Designing a helical minibinder against a Rhizobium BON domain

The chemical problem at this site was how to cover a mixed surface: strands where valines lie among serines and other polar groups, bordered by loops carrying both aromatic and charged side chains. A binder has to bury the greasy parts without stranding polar groups away from water. The target was a BON domain-containing protein from Rhizobium, possibly just one domain of it, and the binder was a 92-residue helical miniprotein.

Target sequence: MVFKERTFFGTDPGDVAADQPADLEARVADTLAAMRDIEASDVSVVSRGNTIVLSGFIGSPDEADRAVEAAKSVEGVNEVVNQLTIPEMRN

Starting binder: SELEAIMREIREEAKKLLAVQRDMIRAGLFNEEALNIFEEGMEVISKAMMLGKREPKSEEERRRALSTLREYLNEIKAYISELEELKRRLAQ

Modelled complex:
């Protein structure tokens, strides 16, 4: 069984220093895309080393918290930096 | 429609801002100054998205919304340019 995944923005992660970090972006992106309680289509996932930076747009602070925790749960992730923007500020 | 066209432009600029951020993160150049510029640009995009979702009730309201959206679009482009300039400066 071989599963290959792209980032949400369709770019190759060819700039990452190690093969685990490139695979890491894809695995985090897949995890977020599979969640039924958040809308992840506008979320950007970028790795540097074992740090994941989440950015882009998400629907609420609760969804942001869930996305961050889900990213942290992925094997190989040591740190998650939350840079997500919530367009409905104070809804 | 003209409203749809400007919202498409705003979405394209949002993708561009995120791409610059991604490139800087991967290169190790996304510092606190970069974060500040990025967050300001994302905030303007957020305002534009909120305004673009509203259904204008009159032609006057539509024209004001379009004018405001064009101002936001220009601001977003300025923040992208500012971030790109910082990227160049940090990369030497």
């Amino acid at each position: 069984m071989v599963f290959k995944e792209r980032t949400f923005f369709g770019t190759d992660p060819g700039d990452v220093a190690a093969d685990q970090p490139a695979d890491l972006e894809a695995r985090v992106a897949d995890t977020l895309a599979a969640m039924r309680d958040i809308e992840a289509s506008d979320v950007s996932v970028v790795s540097r080393g074992n740090t994941i930076v989440l950015s882009g747009f998400i629907g609420s602070p609760d969804e942001a918290d869930r996305a961050v925790e889900a990213a942290k749960s992925v094997e190989g992730v040591n740190e998650v930096v939350n840079q997500l923007t919530i367009p409905e500020m104070r809804n | 429609s003209e409203l749809e066209a400007i919202m498409r432009e705003i979405r394209e600029e949002a993708k561009k801002l995120l791409a610059v951020q991604r490139d800087m993160i991967r290169a190790g150049l996304f510092n606190e100054e970069a974060l500040n510029i990025f967050e300001e640009g994302m905030e303007v995009i957020s305002k534009a998205m909120m305004l673009g979702k509203r259904e204008p009730k009159s032609e006057e309201e539509r024209r004001r919304a379009l004018s405001t959206l064009r101002e936001y679009l220009n601001e977003i482009k300025a923040y992208i340019s500012e971030l790109e300039e910082l990227k160049r400066r940090l990369a030497q």

Every structure and binding outcome here was computed, and none was measured. Each mutant carried one edit and was compared with the template, meaning the best design up to that point. Target residues are labelled as such, and all others belong to the binder.

1. R22E, in helix 1, underperformed badly in silico. The arginine had rested against target V46, and the glutamate kept that contact while adding a hydrogen bond to target S44. The contacts alone did not explain the drop, but reversing a charge in the neighbourhood of the acidic target E25 may have been costly.

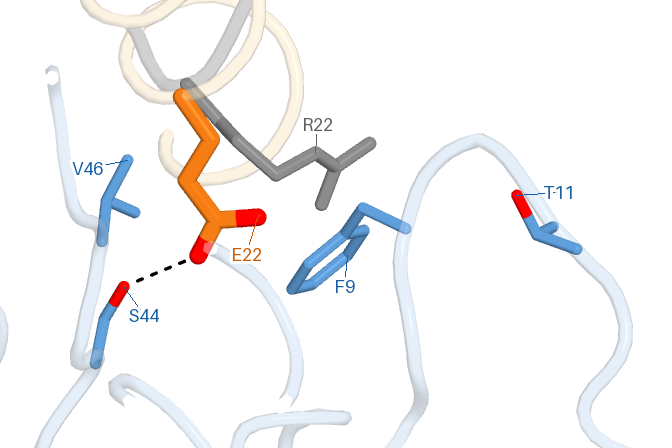
R22E near target S44 and V46, with the old side chain in gray, the new one in orange and target residues in blue. Only one of the repeated predictions is pictured each time, with dashes for its possible hydrogen bonds; the text follows the consensus of the predictions, so the two can differ.

2. R64E came out level with the template in the prediction. Neither side chain at this helix 3 position made lasting contact with the target, which probably explained why this charge reversal mattered so little.

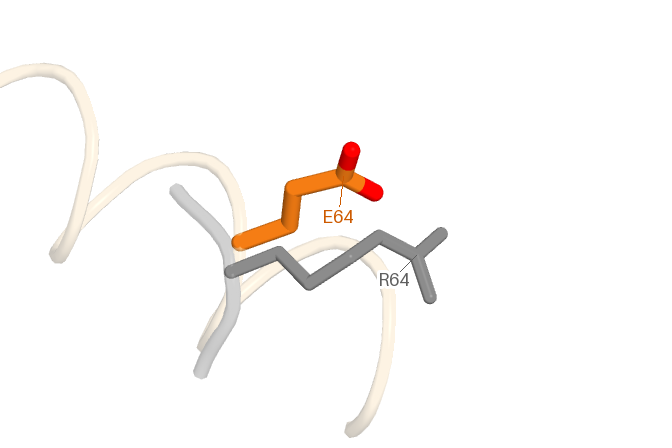
R64E, with no target residue close enough to be drawn.

3. L18E was predicted to impair binding severely. The helix 1 leucine had lain over target S55 and G56, whereas glutamate only grazed target G56, and M49 also lost target P87. A carboxylate was probably a poor substitute for hydrocarbon against this strand and the adjoining loop.

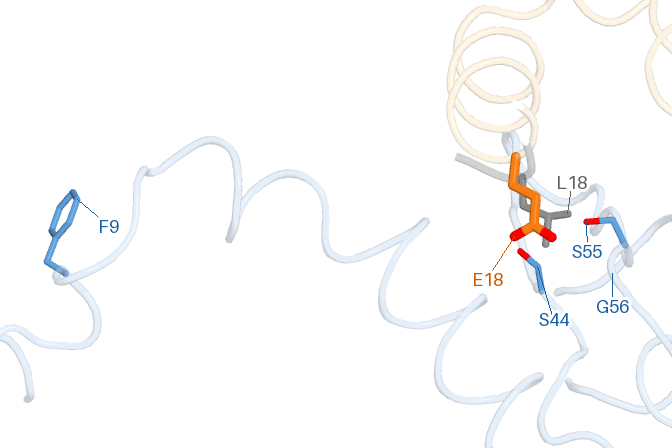
L18E beside target F9, S44, S55 and G56.

4. F38T came out behind in the prediction. The helix 2 phenylalanine had only brushed target S55 and Q83, and threonine kept just a faint contact with the latter. However, L18 lost target S55 and G56, and M49 lost target P87, so the ring may have helped seat the surrounding interface.

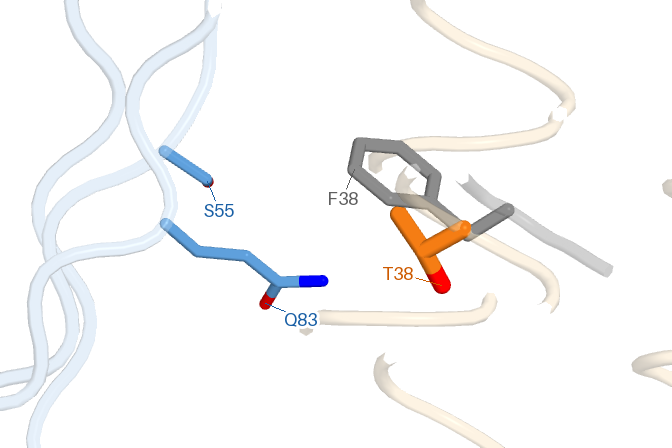
F38T next to target S55 and Q83.

5. M49E was less likely to bind, by the model. Methionine had reached from helix 2 to target F57 and P87, a nonpolar pair well suited to its flexible, greasy side chain. Glutamate held neither, presumably preferring water, and L18 slipped off target S55.

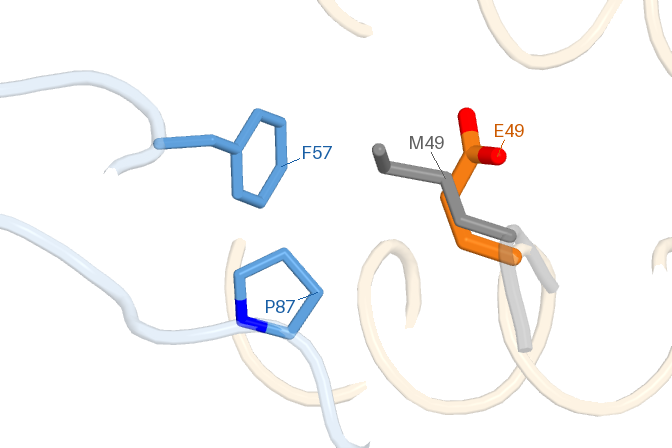
M49E with target F57 and P87.

6. L18H underperformed by a wide margin in silico. The model could not place this mutant confidently, so there were no new contacts to compare with leucine's on target S55 and G56. Together with L18E, it suggested that the position needed a nonpolar side chain.

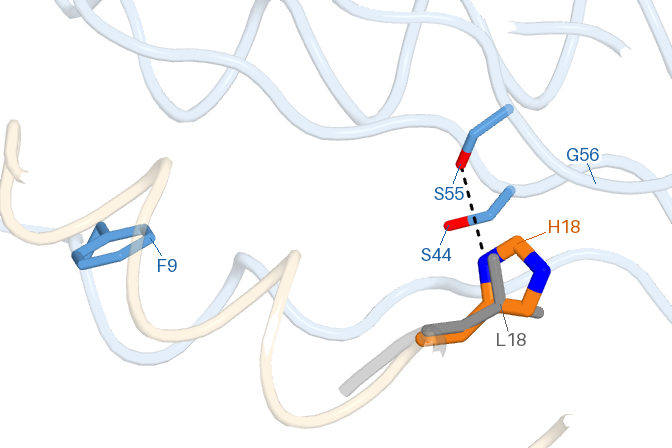
L18H in the region of target F9, S44, S55 and G56.

7. M49H left predicted binding about unchanged. Histidine kept target P87 and traded target F57 for target F8, while L18 lost target S55 and G56. Unlike glutamate, a largely neutral ring could apparently still lie against this nonpolar patch.

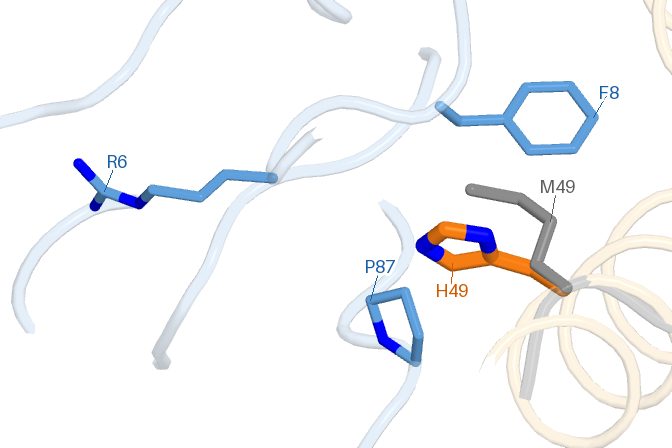
M49H near target R6, F8 and P87, with the old binder laid onto the new pose.

8. S46G outperformed the template in silico and replaced it. The helix 2 serine had skimmed target T85, I86 and P87, and glycine made similarly light contact with target F57, P87 and E88. Removing the side chain may have let the helix settle against this loop, although the contacts gave no clear explanation: L18 lost target S55 and G56, and M49 lost target P87.

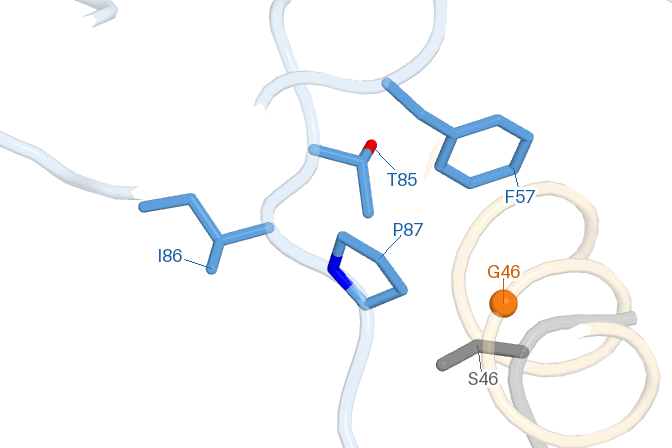
S46G facing target F57, T85, I86 and P87.

9. With Q21D, the design came out far behind in the prediction. The helix 1 glutamine had hydrogen-bonded to target S55 and Q83, but aspartate only grazed target S55. Being shorter and lacking an amide donor, it probably could not bridge the two. R26 also lost its backbone hydrogen bond with target R48, and M42 lost target T85.

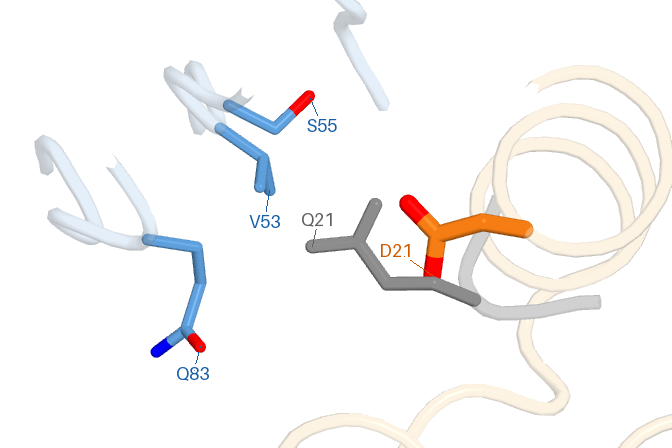
Q21D with target V53, S55 and Q83.

10. R26K was predicted to improve binding and became the template, carrying S46G along. Lysine at this helix 1 position preserved the salt bridge to target E25 and the backbone hydrogen bond with target R48. It added contact with target V46 and S47, hydrogen-bonding to both the side chain and backbone of that serine. Its compact ammonium group seemed to fit better than the broad guanidinium. Further away, L3 and M7 picked up target V2, and R11 met target F8.

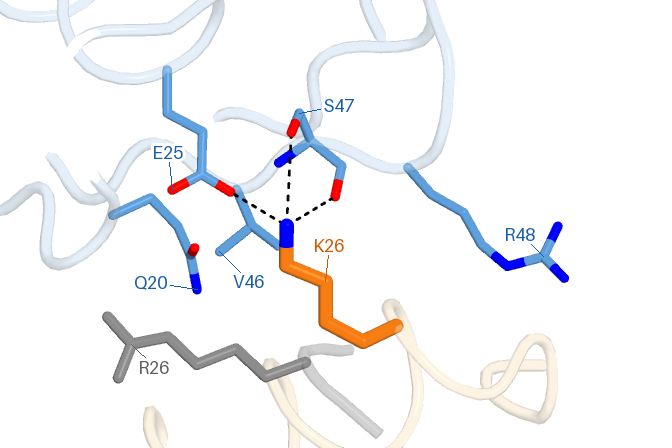
R26K among target Q20, E25, V46, S47 and R48.

11. M7F neither outperformed nor underperformed in silico. Methionine, early in helix 1, had touched target V2 and F3, while phenylalanine found no stable partner. L3 and R11 lost contacts too, suggesting that the hold on the target's N-terminal stretch contributed little.

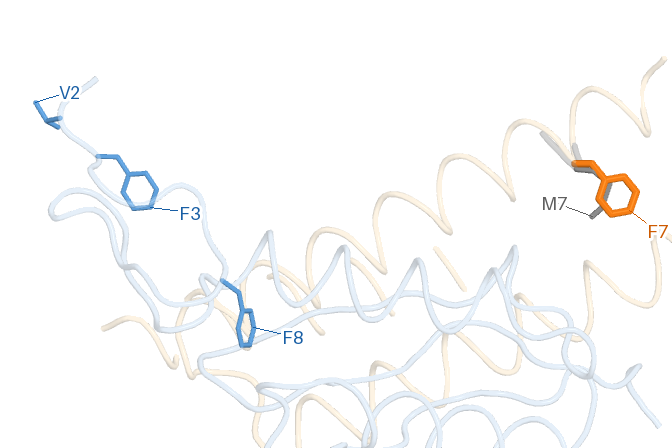
M7F near target V2, F3 and F8.

12. F38D was predicted to impair binding. In this template the ring sat against target S55, whereas aspartate only brushed target Q83, and contacts with target V2 and F8 disappeared elsewhere. As with threonine, a small polar group probably could not replace the bulky nonpolar cover.

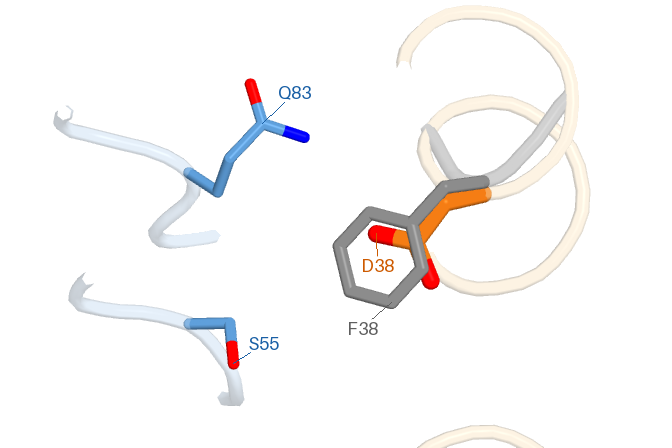
F38D beside target S55 and Q83.

13. A14M was about as likely to bind as the template, by the model. The helix 1 alanine had nestled against target F8 and F9, but methionine met target F57 in a shifted pose. L18 gained target S44 as contacts with target V2 were lost, so the extra bulk seemed to exchange one fit for a comparable one.

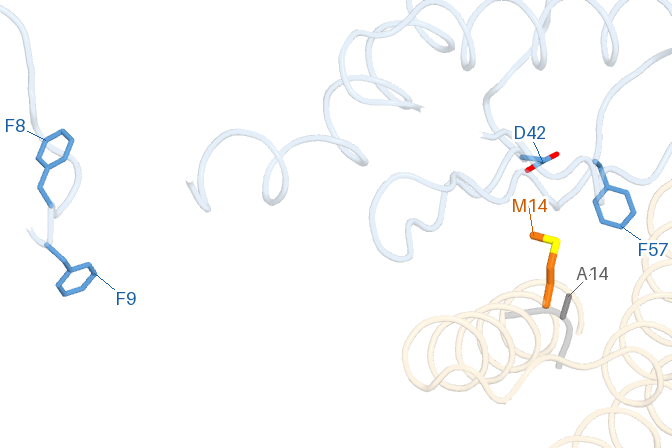
A14M with target F8, F9, D42 and F57.

14. Q21L underperformed in silico. Leucine could not make glutamine's hydrogen bonds to target S55 and Q83 and formed no lasting contact of its own. Contacts with target V2 and F9 also lapsed. Taken with Q21D, this pointed to a need for both reach and hydrogen bonding.

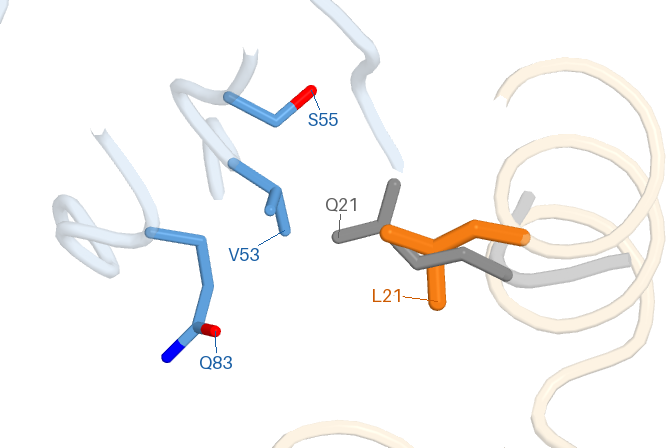
Q21L next to target V53, S55 and Q83.

15. A27I finished even with the template in the prediction. Both side chains at this helix 1 position only skimmed target R48, so the added hydrocarbon apparently found nothing to bury. Losing contacts with target V2 and M89 elsewhere had no evident cost.

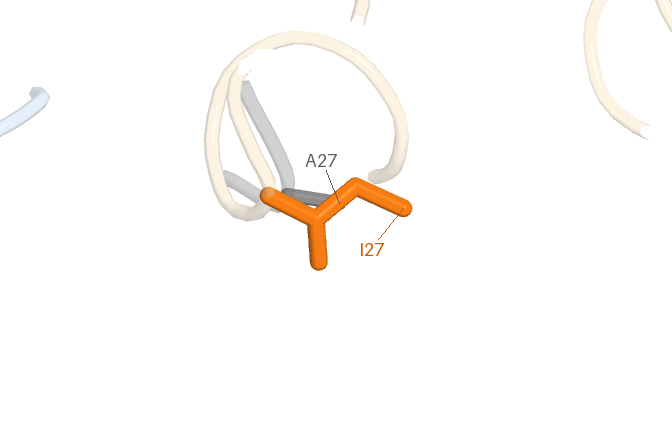
A27I, with no target residue near enough to be shown.

16. R22Q made the design less likely to bind, by the model. In this template the arginine formed a salt bridge with target E25 besides touching target V46. Glutamine kept the valine contact and hydrogen-bonded to target S44, as glutamate had, but gave up the salt bridge, and contacts with target V2 and F9 faded. Both edits were consistent with a preference for positive charge here.

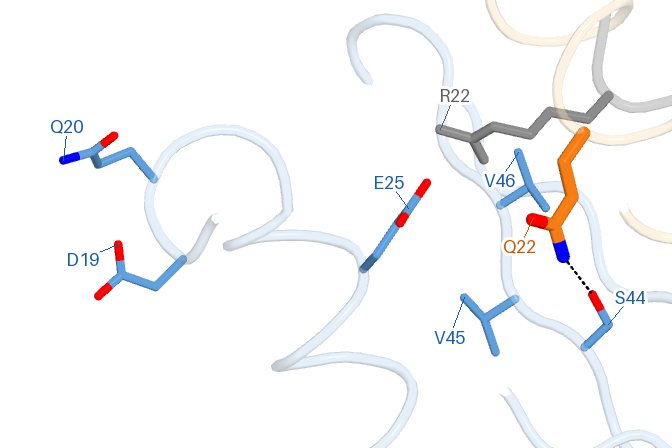
R22Q near target E25, S44, V45 and V46.

17. E55A had no clear effect on predicted binding. This loop glutamate had only grazed target M1, and alanine lost even that. Contacts with target V2 and F9 vanished again, and their loss in neutral mutants made them an unlikely cause of the earlier drops.

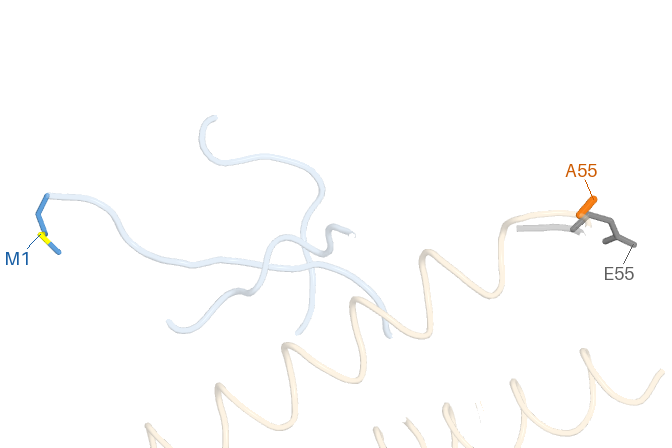
E55A beside target M1.

18. E4R performed much like the template in silico. The glutamate near the start of helix 1 had leaned on target V2, whereas arginine had no steady partner. The pose shifted and other contacts with target V2 and F8 were lost, again suggesting that this edge was dispensable.

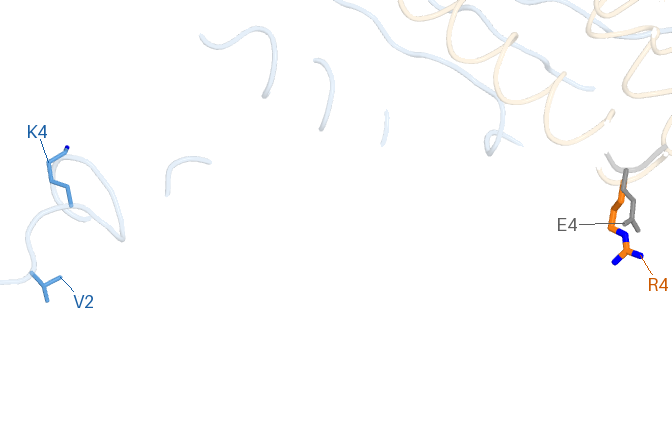
E4R near target V2 and K4.

19. K47Y came out ahead in the prediction and became the template. The helix 2 lysine had only brushed target E88 and R90, while tyrosine lay against target E88, M89 and R90. A broad ring can cover the aliphatic parts of such long side chains, and removing a positive charge near the target arginine may also have helped. E75 in helix 3 gained a salt bridge to target R90, while M7 lost target V2.

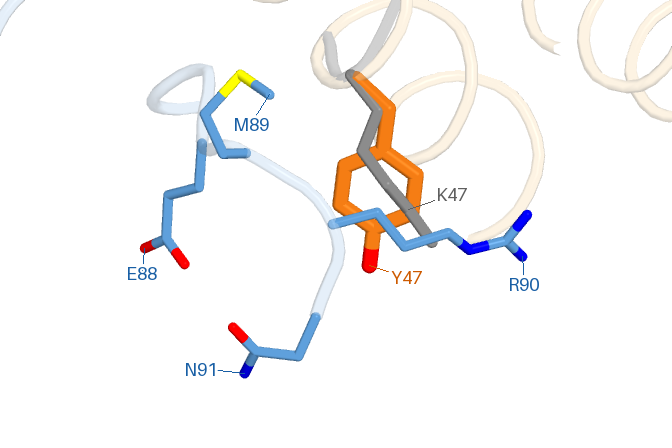
K47Y against target E88, M89, R90 and N91.

The best design combined S46G, R26K and K47Y. It was predicted to bind far better than the starting binder, with a confidently modelled interface.

Final binder: SELEAIMREIREEAKKLLAVQRDMIKAGLFNEEALNIFEEGMEVIGYAMMLGKREPKSEEERRRALSTLREYLNEIKAYISELEELKRRLAQ

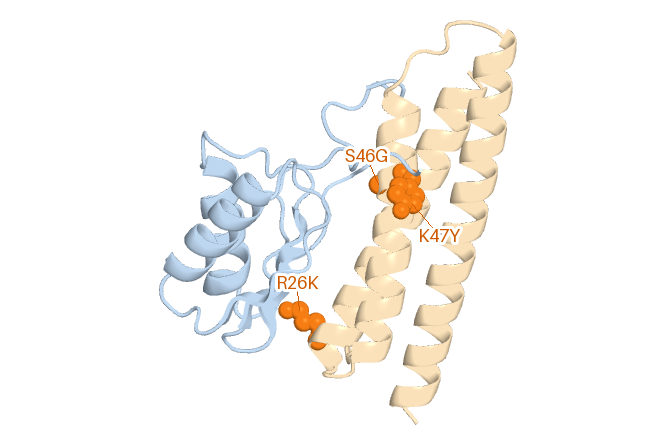
The final complex, with the target in pale blue, the binder in pale orange and side chains that differ from the start as orange spheres.

On helix 1, the predictions favored a glutamine at 21 to bridge target S55 and Q83, and positive charges facing target E25: arginine at 22 and lysine at 26, which also engaged target S47. They favored leucine at 18, which ended up against target F9. I25 covered target V46 and V53, though it was never varied.

On helix 2, they favored a large nonpolar ring at 38 over target S55, glycine at 46, and tyrosine at 47 along target E88 to R90. Position 49 took methionine or histidine against the target's phenylalanines and P87. The untested M42, I45 and M50 completed the nonpolar cover of the target loops.

The edits to avoid, by the model, were acidic residues at 18, 21, 22, 38 or 49, histidine at 18, threonine at 38, and anything tried that removed the amide at 21 or the positive charge at 22. Edits at 4, 7, 14, 27, 55 and 64 made little predicted difference.